# Side-chain changes in a nanobody modelled against a Pseudomonas helix-turn-helix protein

The starting design is a 124-residue nanobody (VHH) directed at a helix-turn-helix domain-containing protein from Pseudomonas aeruginosa. All structures and outcomes here come from a structural model and, although plausible, have not been checked by experiment.

Target sequence: GADPGRPAVARLQALLAERLAEPPDLDEMAEQVGLSKYHLLRAFKKATGLSPRQWSMQLRTRRALGLLRRGLAVGEVAHALGFADQSHLTRYFTSAYGISPGRYQRAVRG

Starting nanobody: QVQLVESGGGLVQAGDSLRLACAASGITLSNYAVGWFRQAPGKEREYIARINRGGSSTYYADSVKGRYTISRDNAKNTAYLQMNSLKPEDTANYYCAALRFDGGDDGEEDYDYWGQGTQVTVSS

Residues are numbered sequentially along each chain, not by an antibody scheme. The nanobody sits on the target mainly through CDR3. Its Phe101 rests against target Leu16, Pro23, Met29, Pro52, Arg53 and Ser56, while its Asp112 forms salt bridges with target Arg53 and Arg91 and hydrogen bonds with His88 and Tyr92. CDR2 adds hydrogen bonds to target Asp27 and the backbone of Pro23.

Each trial alters the template, meaning the best design so far, and is compared with it.

## Trial 1: Y113N

Replacing Tyr113 in CDR3 with asparagine gives a predicted loss. The tyrosine lies against target Ala84, whereas the variant cannot be placed on the target with confidence. A small polar amide is probably a poor substitute for a ring at this nonpolar contact. The starting design remains the template.

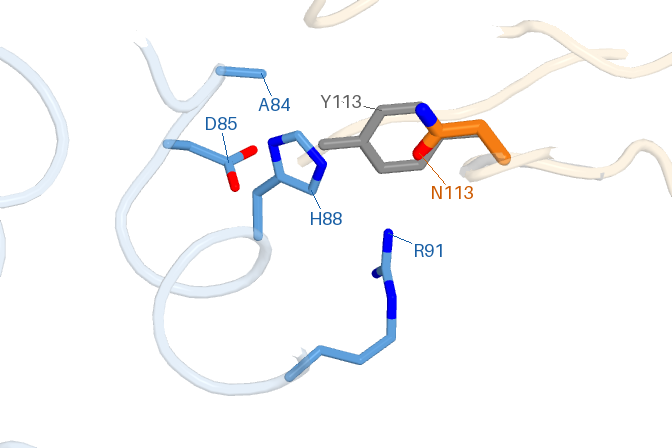
Y113N, overlaid on the template's pose near target Ala84, Asp85, His88 and Arg91, with the old side chain gray, the new one orange and target residues blue. Here and below, any dashes link polar atoms that lie close in one sampled model; the description keeps to bonds found in a majority of the models.

## Trial 2: F101W and G103F

With tryptophan at 101 and phenylalanine at 103, both in CDR3, the modelled interface improves. Phe103 takes over most of the patch that Phe101 occupied: target Leu16, Met29, Pro52, Arg53 and Ser56. Gly103 offered only a backbone hydrogen bond to target Arg53. Trp101 keeps contact with target Pro23, reaches a second patch at Met57, Arg60, Gly82, Phe83 and His88, and bonds to Arg53 through its own backbone.

Covering two patches with rings plausibly outweighs the loss of the salt bridge from binder Asp112 to target Arg53, though neither change can be credited alone. Both are carried forward.

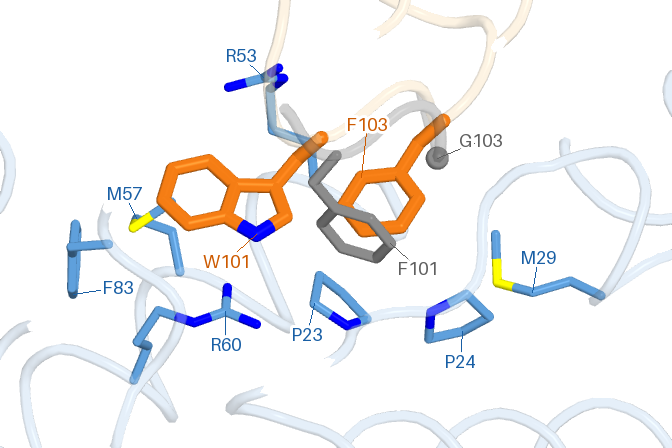
F101W and G103F among target Pro23, Pro24, Met29, Arg53, Met57, Arg60 and Phe83.

## Trial 3: N52R

Arginine in place of Asn52 in CDR2 is expected to enhance affinity. The asparagine makes a hydrogen bond to target Asp27, while the longer, positive arginine forms salt bridges with both Asp25 and Asp27, a likely source of the gain. In CDR3, Trp101 and Phe103 also acquire hydrogen bonds to the backbone of target Ala21 and Leu26, respectively. Arg52 joins the template.

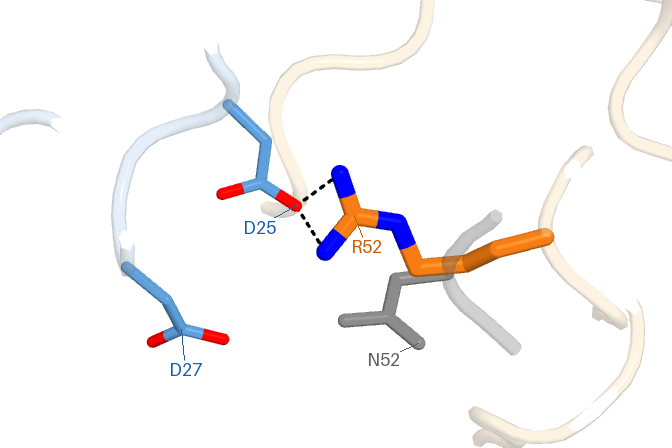
N52R beside target Asp25 and Asp27.

## Trial 4: F103Y and Y113G

Combining tyrosine at 103 with glycine at 113 puts the design far behind in the prediction, with no reliable pose. In the template, Phe103 sits against target Pro23, Met29, Pro52 and Arg53, and Tyr113 only grazes the region around Ala84 and His88. A hydroxyl may be hard to bury at the first site, and glycine may loosen the loop at the second, but the two effects cannot be separated. Neither change is kept.

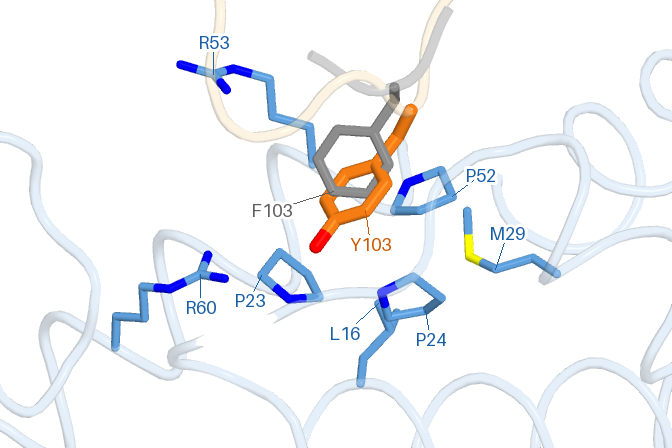
F103Y with target Leu16, Pro23, Pro24, Met29, Pro52, Arg53 and Arg60.

## Trial 5: R53S and R100Y

A large predicted loss follows when binder Arg53 in CDR2 becomes serine and Arg100 in CDR3 becomes tyrosine. The former brushes target Glu22 and Pro23, and serine makes no lasting contact. Arg100 has a salt bridge to target Glu22 and a hydrogen bond to the Gly82 backbone; tyrosine makes neither, lying against Ala84 and His88. Removing two positive charges near an acidic loop may be the cost, and the pair is discarded.

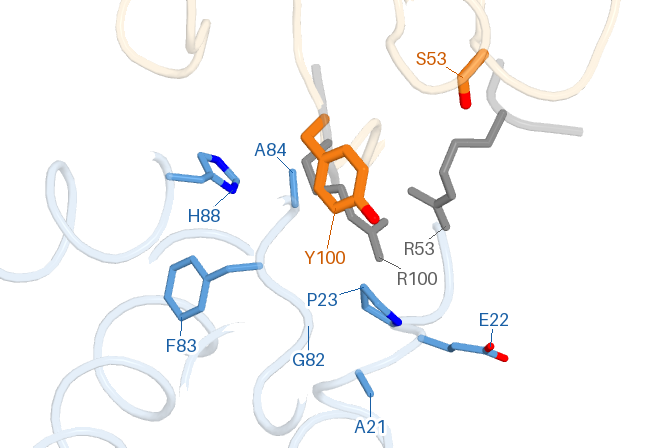
R53S and R100Y near target Ala21, Glu22, Pro23, Gly82, Phe83, Ala84 and His88.

## Trial 6: R52S

Shortening binder Arg52 to serine is expected to reduce affinity. The salt bridges to target Asp25 and Asp27 disappear, and serine finds no stable partner. Binder Ser56 and Ser57 pick up hydrogen bonds to target Asp27 and Lys37, but these apparently do not compensate. The template keeps Arg52.

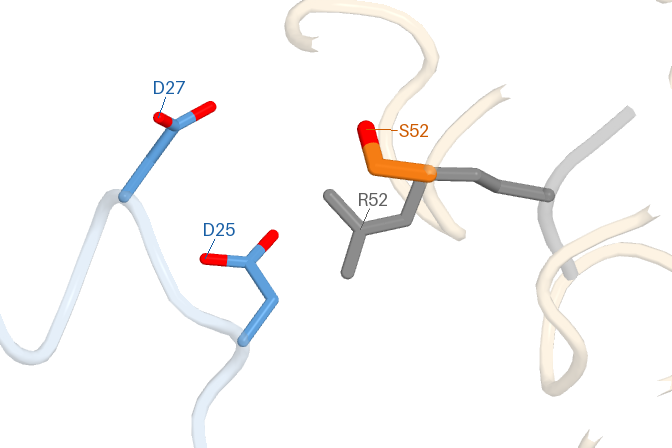
R52S beside target Asp25 and Asp27.

## Trial 7: R52N and F103T

The modelled interface deteriorates when position 52 returns to asparagine and Phe103 becomes threonine. Asn52 offers a hydrogen bond to target Asp25 in place of the salt bridges. Thr103 touches only target Arg53, giving up Pro23, Met29, Pro52 and the backbone bond to Leu26. Trial 3 already favors arginine over asparagine, so the threonine's share is uncertain. Both changes are dropped.

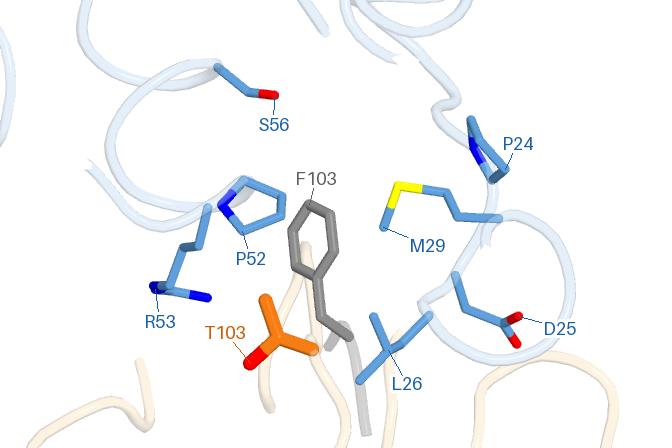
F103T with target Pro24, Asp25, Leu26, Met29, Pro52, Arg53 and Ser56.

## Trial 8: L99R

Arginine at CDR3 position 99 comes out far behind in the prediction. Leu99 makes only glancing contact with target Arg53, but its replacement brings a positive charge close to that residue. Repulsion is the likely explanation, particularly since target Arg53 also contacts binder Trp101 and Phe103. Leu99 stays.

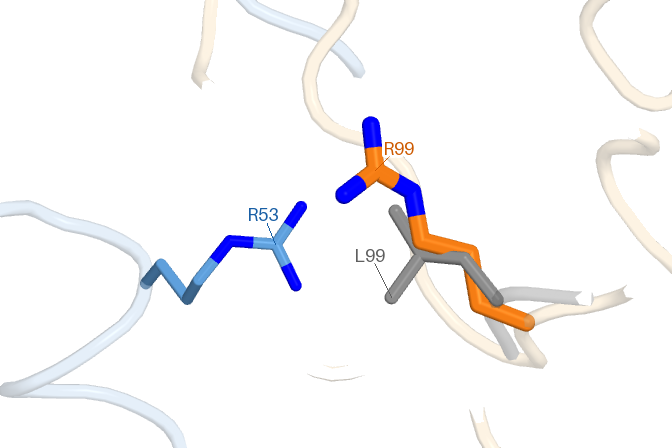
L99R next to target Arg53.

## Trial 9: F103P

Proline in place of binder Phe103 is expected to reduce affinity sharply, and the model settles on no dependable pose. The template uses both the ring, against target Pro23, Met29, Pro52 and Arg53, and the backbone, bonded to Leu26. Proline removes the aromatic surface, lacks an amide hydrogen and restricts the loop, any of which could matter. It is not adopted.

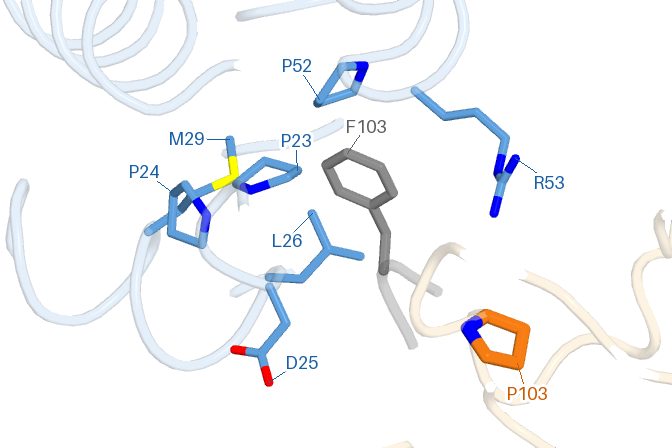
F103P, overlaid on the template's pose, near target Pro23, Pro24, Asp25, Leu26, Met29, Pro52 and Arg53.

## Trial 10: L99F and F103L

Exchanging the residue types at binder positions 99 and 103 yields a predicted loss. Phe99 gives up the leucine's light touch on target Arg53 and gains no persistent contact. Leu103 stays in the phenylalanine's patch, against target Leu16, Pro23, Asp25, Pro52 and Arg53, but misses Met29 and the Leu26 backbone bond. Leucine may fill the site less well, although Phe99 could also be responsible. The template is unchanged.

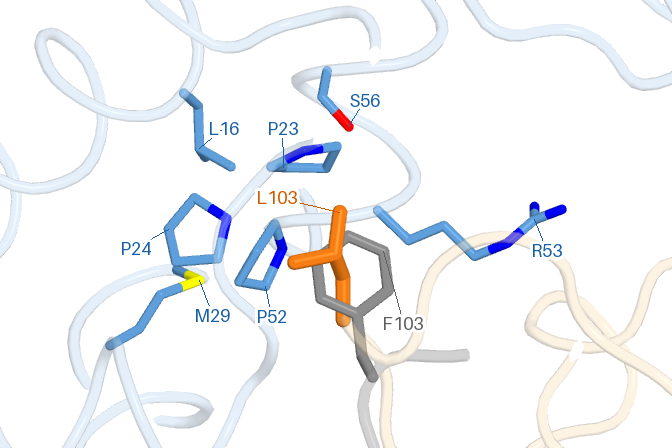
F103L with target Leu16, Pro23, Pro24, Met29, Pro52, Arg53 and Ser56.

## Trial 11: W101L

When binder Trp101 becomes leucine, the modelled interface deteriorates greatly and the pose becomes uncertain. Tryptophan spans target Pro23, Met57, Arg60, Gly82, Phe83 and His88 and forms a hydrogen bond to the Ala21 backbone. Leucine is much smaller and has no side-chain donor, so hydrophobic character alone seems insufficient here. Trp101 is retained.

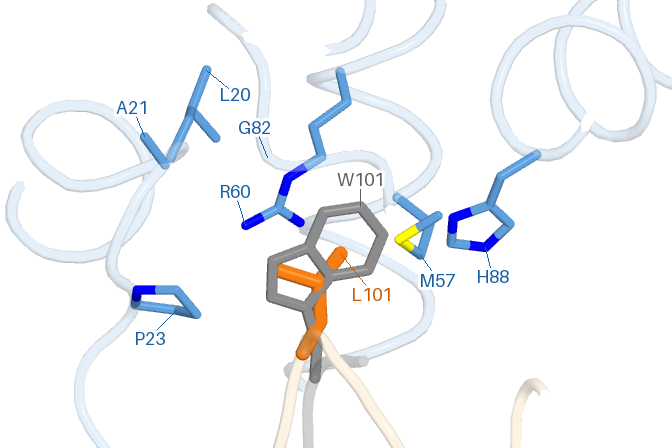
W101L among target Leu20, Ala21, Pro23, Met57, Arg60, Gly82 and His88.

## Trial 12: W101Y and D105L

Tyrosine at 101 together with leucine at 105, both in CDR3, comes out behind in the prediction. Tyr101 preserves much of the tryptophan's packing and bonds to the backbone of target Gly82, but loses Phe83 and the Ala21 bond. Position 105 shifts from target Leu26 to Tyr38 and Leu41. Salt bridges from binder Arg52 to target Asp25 and from binder Arg100 to target Glu22 also vanish. The cost may be spread across these shifts, and neither change is carried forward.

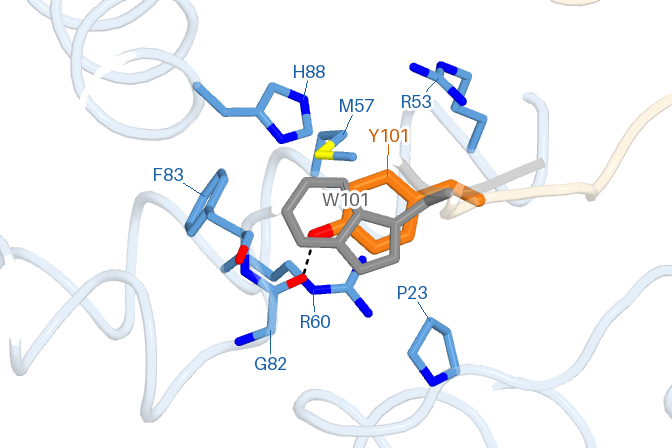
W101Y among target Pro23, Arg53, Met57, Arg60, Gly82, Phe83 and His88.

## Trial 13: D112F

Phenylalanine in place of Asp112 in CDR3 brings a large predicted loss, leaving no trustworthy pose. The aspartate forms a salt bridge with target Arg91 and hydrogen bonds with His88 and Tyr92. A bulky, uncharged ring cannot reproduce these bonds, which suggests that the site needs a compact acid. Asp112 remains.

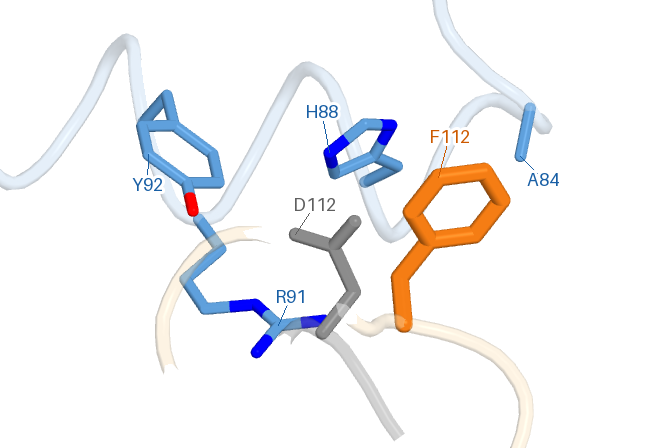
D112F beside target Ala84, His88, Arg91 and Tyr92.

## Trial 14: R100V

Changing binder Arg100 to valine is expected to lower affinity. Like the tyrosine in trial 5, valine lies against target Ala84 and His88 but makes neither the Glu22 salt bridge nor the Gly82 backbone bond. Binder Arg52 also loses its salt bridge to target Asp27. This single change suggests that arginine's reach and polar tip matter, and the template keeps it.

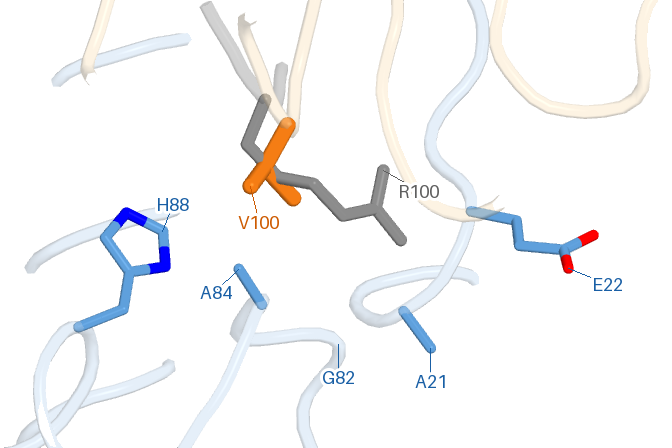
R100V near target Ala21, Glu22, Gly82, Ala84 and His88.

## Trial 15: D102N

The prediction places asparagine at CDR3 position 102 far behind the template's aspartate. Asp102 only skims target Asp25 and Arg53, and Asn102 skims Asp25 alone. Elsewhere, binder Arg52 loses its salt bridge to target Asp27, and binder Asp105 leaves target Leu26. The direct contacts do not explain so large an effect; the charge may help to organize the loop. Asp102 is kept.

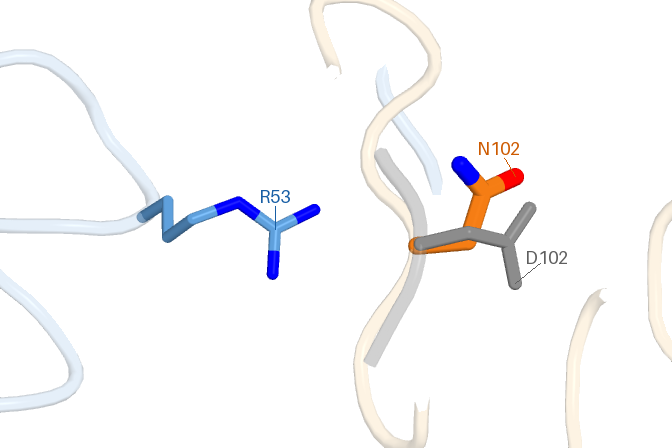
D102N near target Arg53.

## Trial 16: Y113F

Replacing binder Tyr113 with phenylalanine gives a predicted gain. The tyrosine sits loosely beside target Ala84, Asp85, His88 and Arg91, whereas phenylalanine settles against Ala84 and His88. Together with the asparagine result, this suggests that the site favors a ring and has little use for a polar tip. Phe113 enters the template.

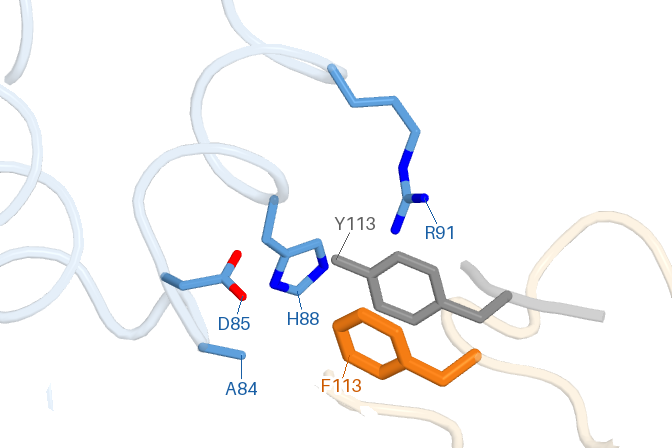
Y113F beside target Ala84, Asp85, His88 and Arg91.

## The resulting design

The best design carries N52R, F101W, G103F and Y113F. It comes out far ahead of the start in the prediction, with moderate confidence in its interface.

Final nanobody: QVQLVESGGGLVQAGDSLRLACAASGITLSNYAVGWFRQAPGKEREYIARIRRGGSSTYYADSVKGRYTISRDNAKNTAYLQMNSLKPEDTANYYCAALRWDFGDDGEEDYDFWGQGTQVTVSS

Some polar contacts shift in this model. Binder Arg52 lies against target Leu26 and Asp27, near the like-charged Lys37, without its earlier salt bridges. Binder Arg100 bonds to the backbone of target Ala21 and Gly82 and no longer pairs with Glu22. Individual salt bridges are therefore less certain than the residue preferences.

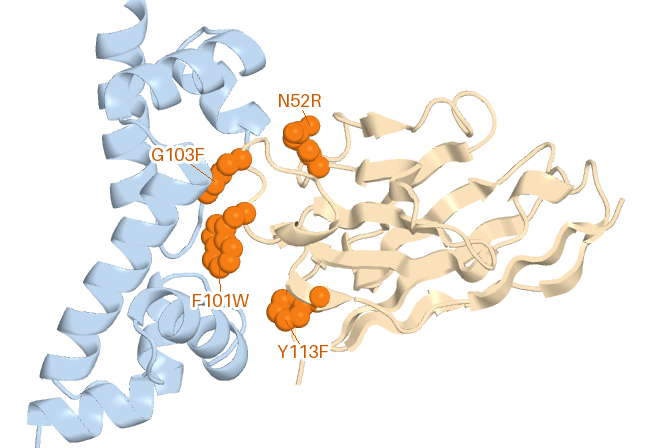
The final complex, with the target pale blue, the binder pale orange and side chains that differ from the start as orange spheres.

## What the target wants from a binder

The predictions favor two aromatic anchors in CDR3: tryptophan at 101 against target Pro23, Met57, Arg60 and Phe83, and phenylalanine at 103 against target Leu16, Met29, Pro52 and Arg53. They also favor aspartate at 112, facing target His88, Arg91 and Tyr92, with phenylalanine at 113 against Ala84 and His88. Arginine is preferred at binder positions 52 and 100, near the target's acidic stretch from Glu22 to Asp27, and aspartate at 102 matters despite its sparse contacts.

The predictions argue against a positive charge at binder position 99 beside target Arg53, leucine at 101, proline at 103, a ring at 112, asparagine at 102 or 113, and short neutral side chains at 52 or 100. Tyrosine at 101 or 103, and leucine or threonine at 103, also fall behind, but were tried only alongside other changes.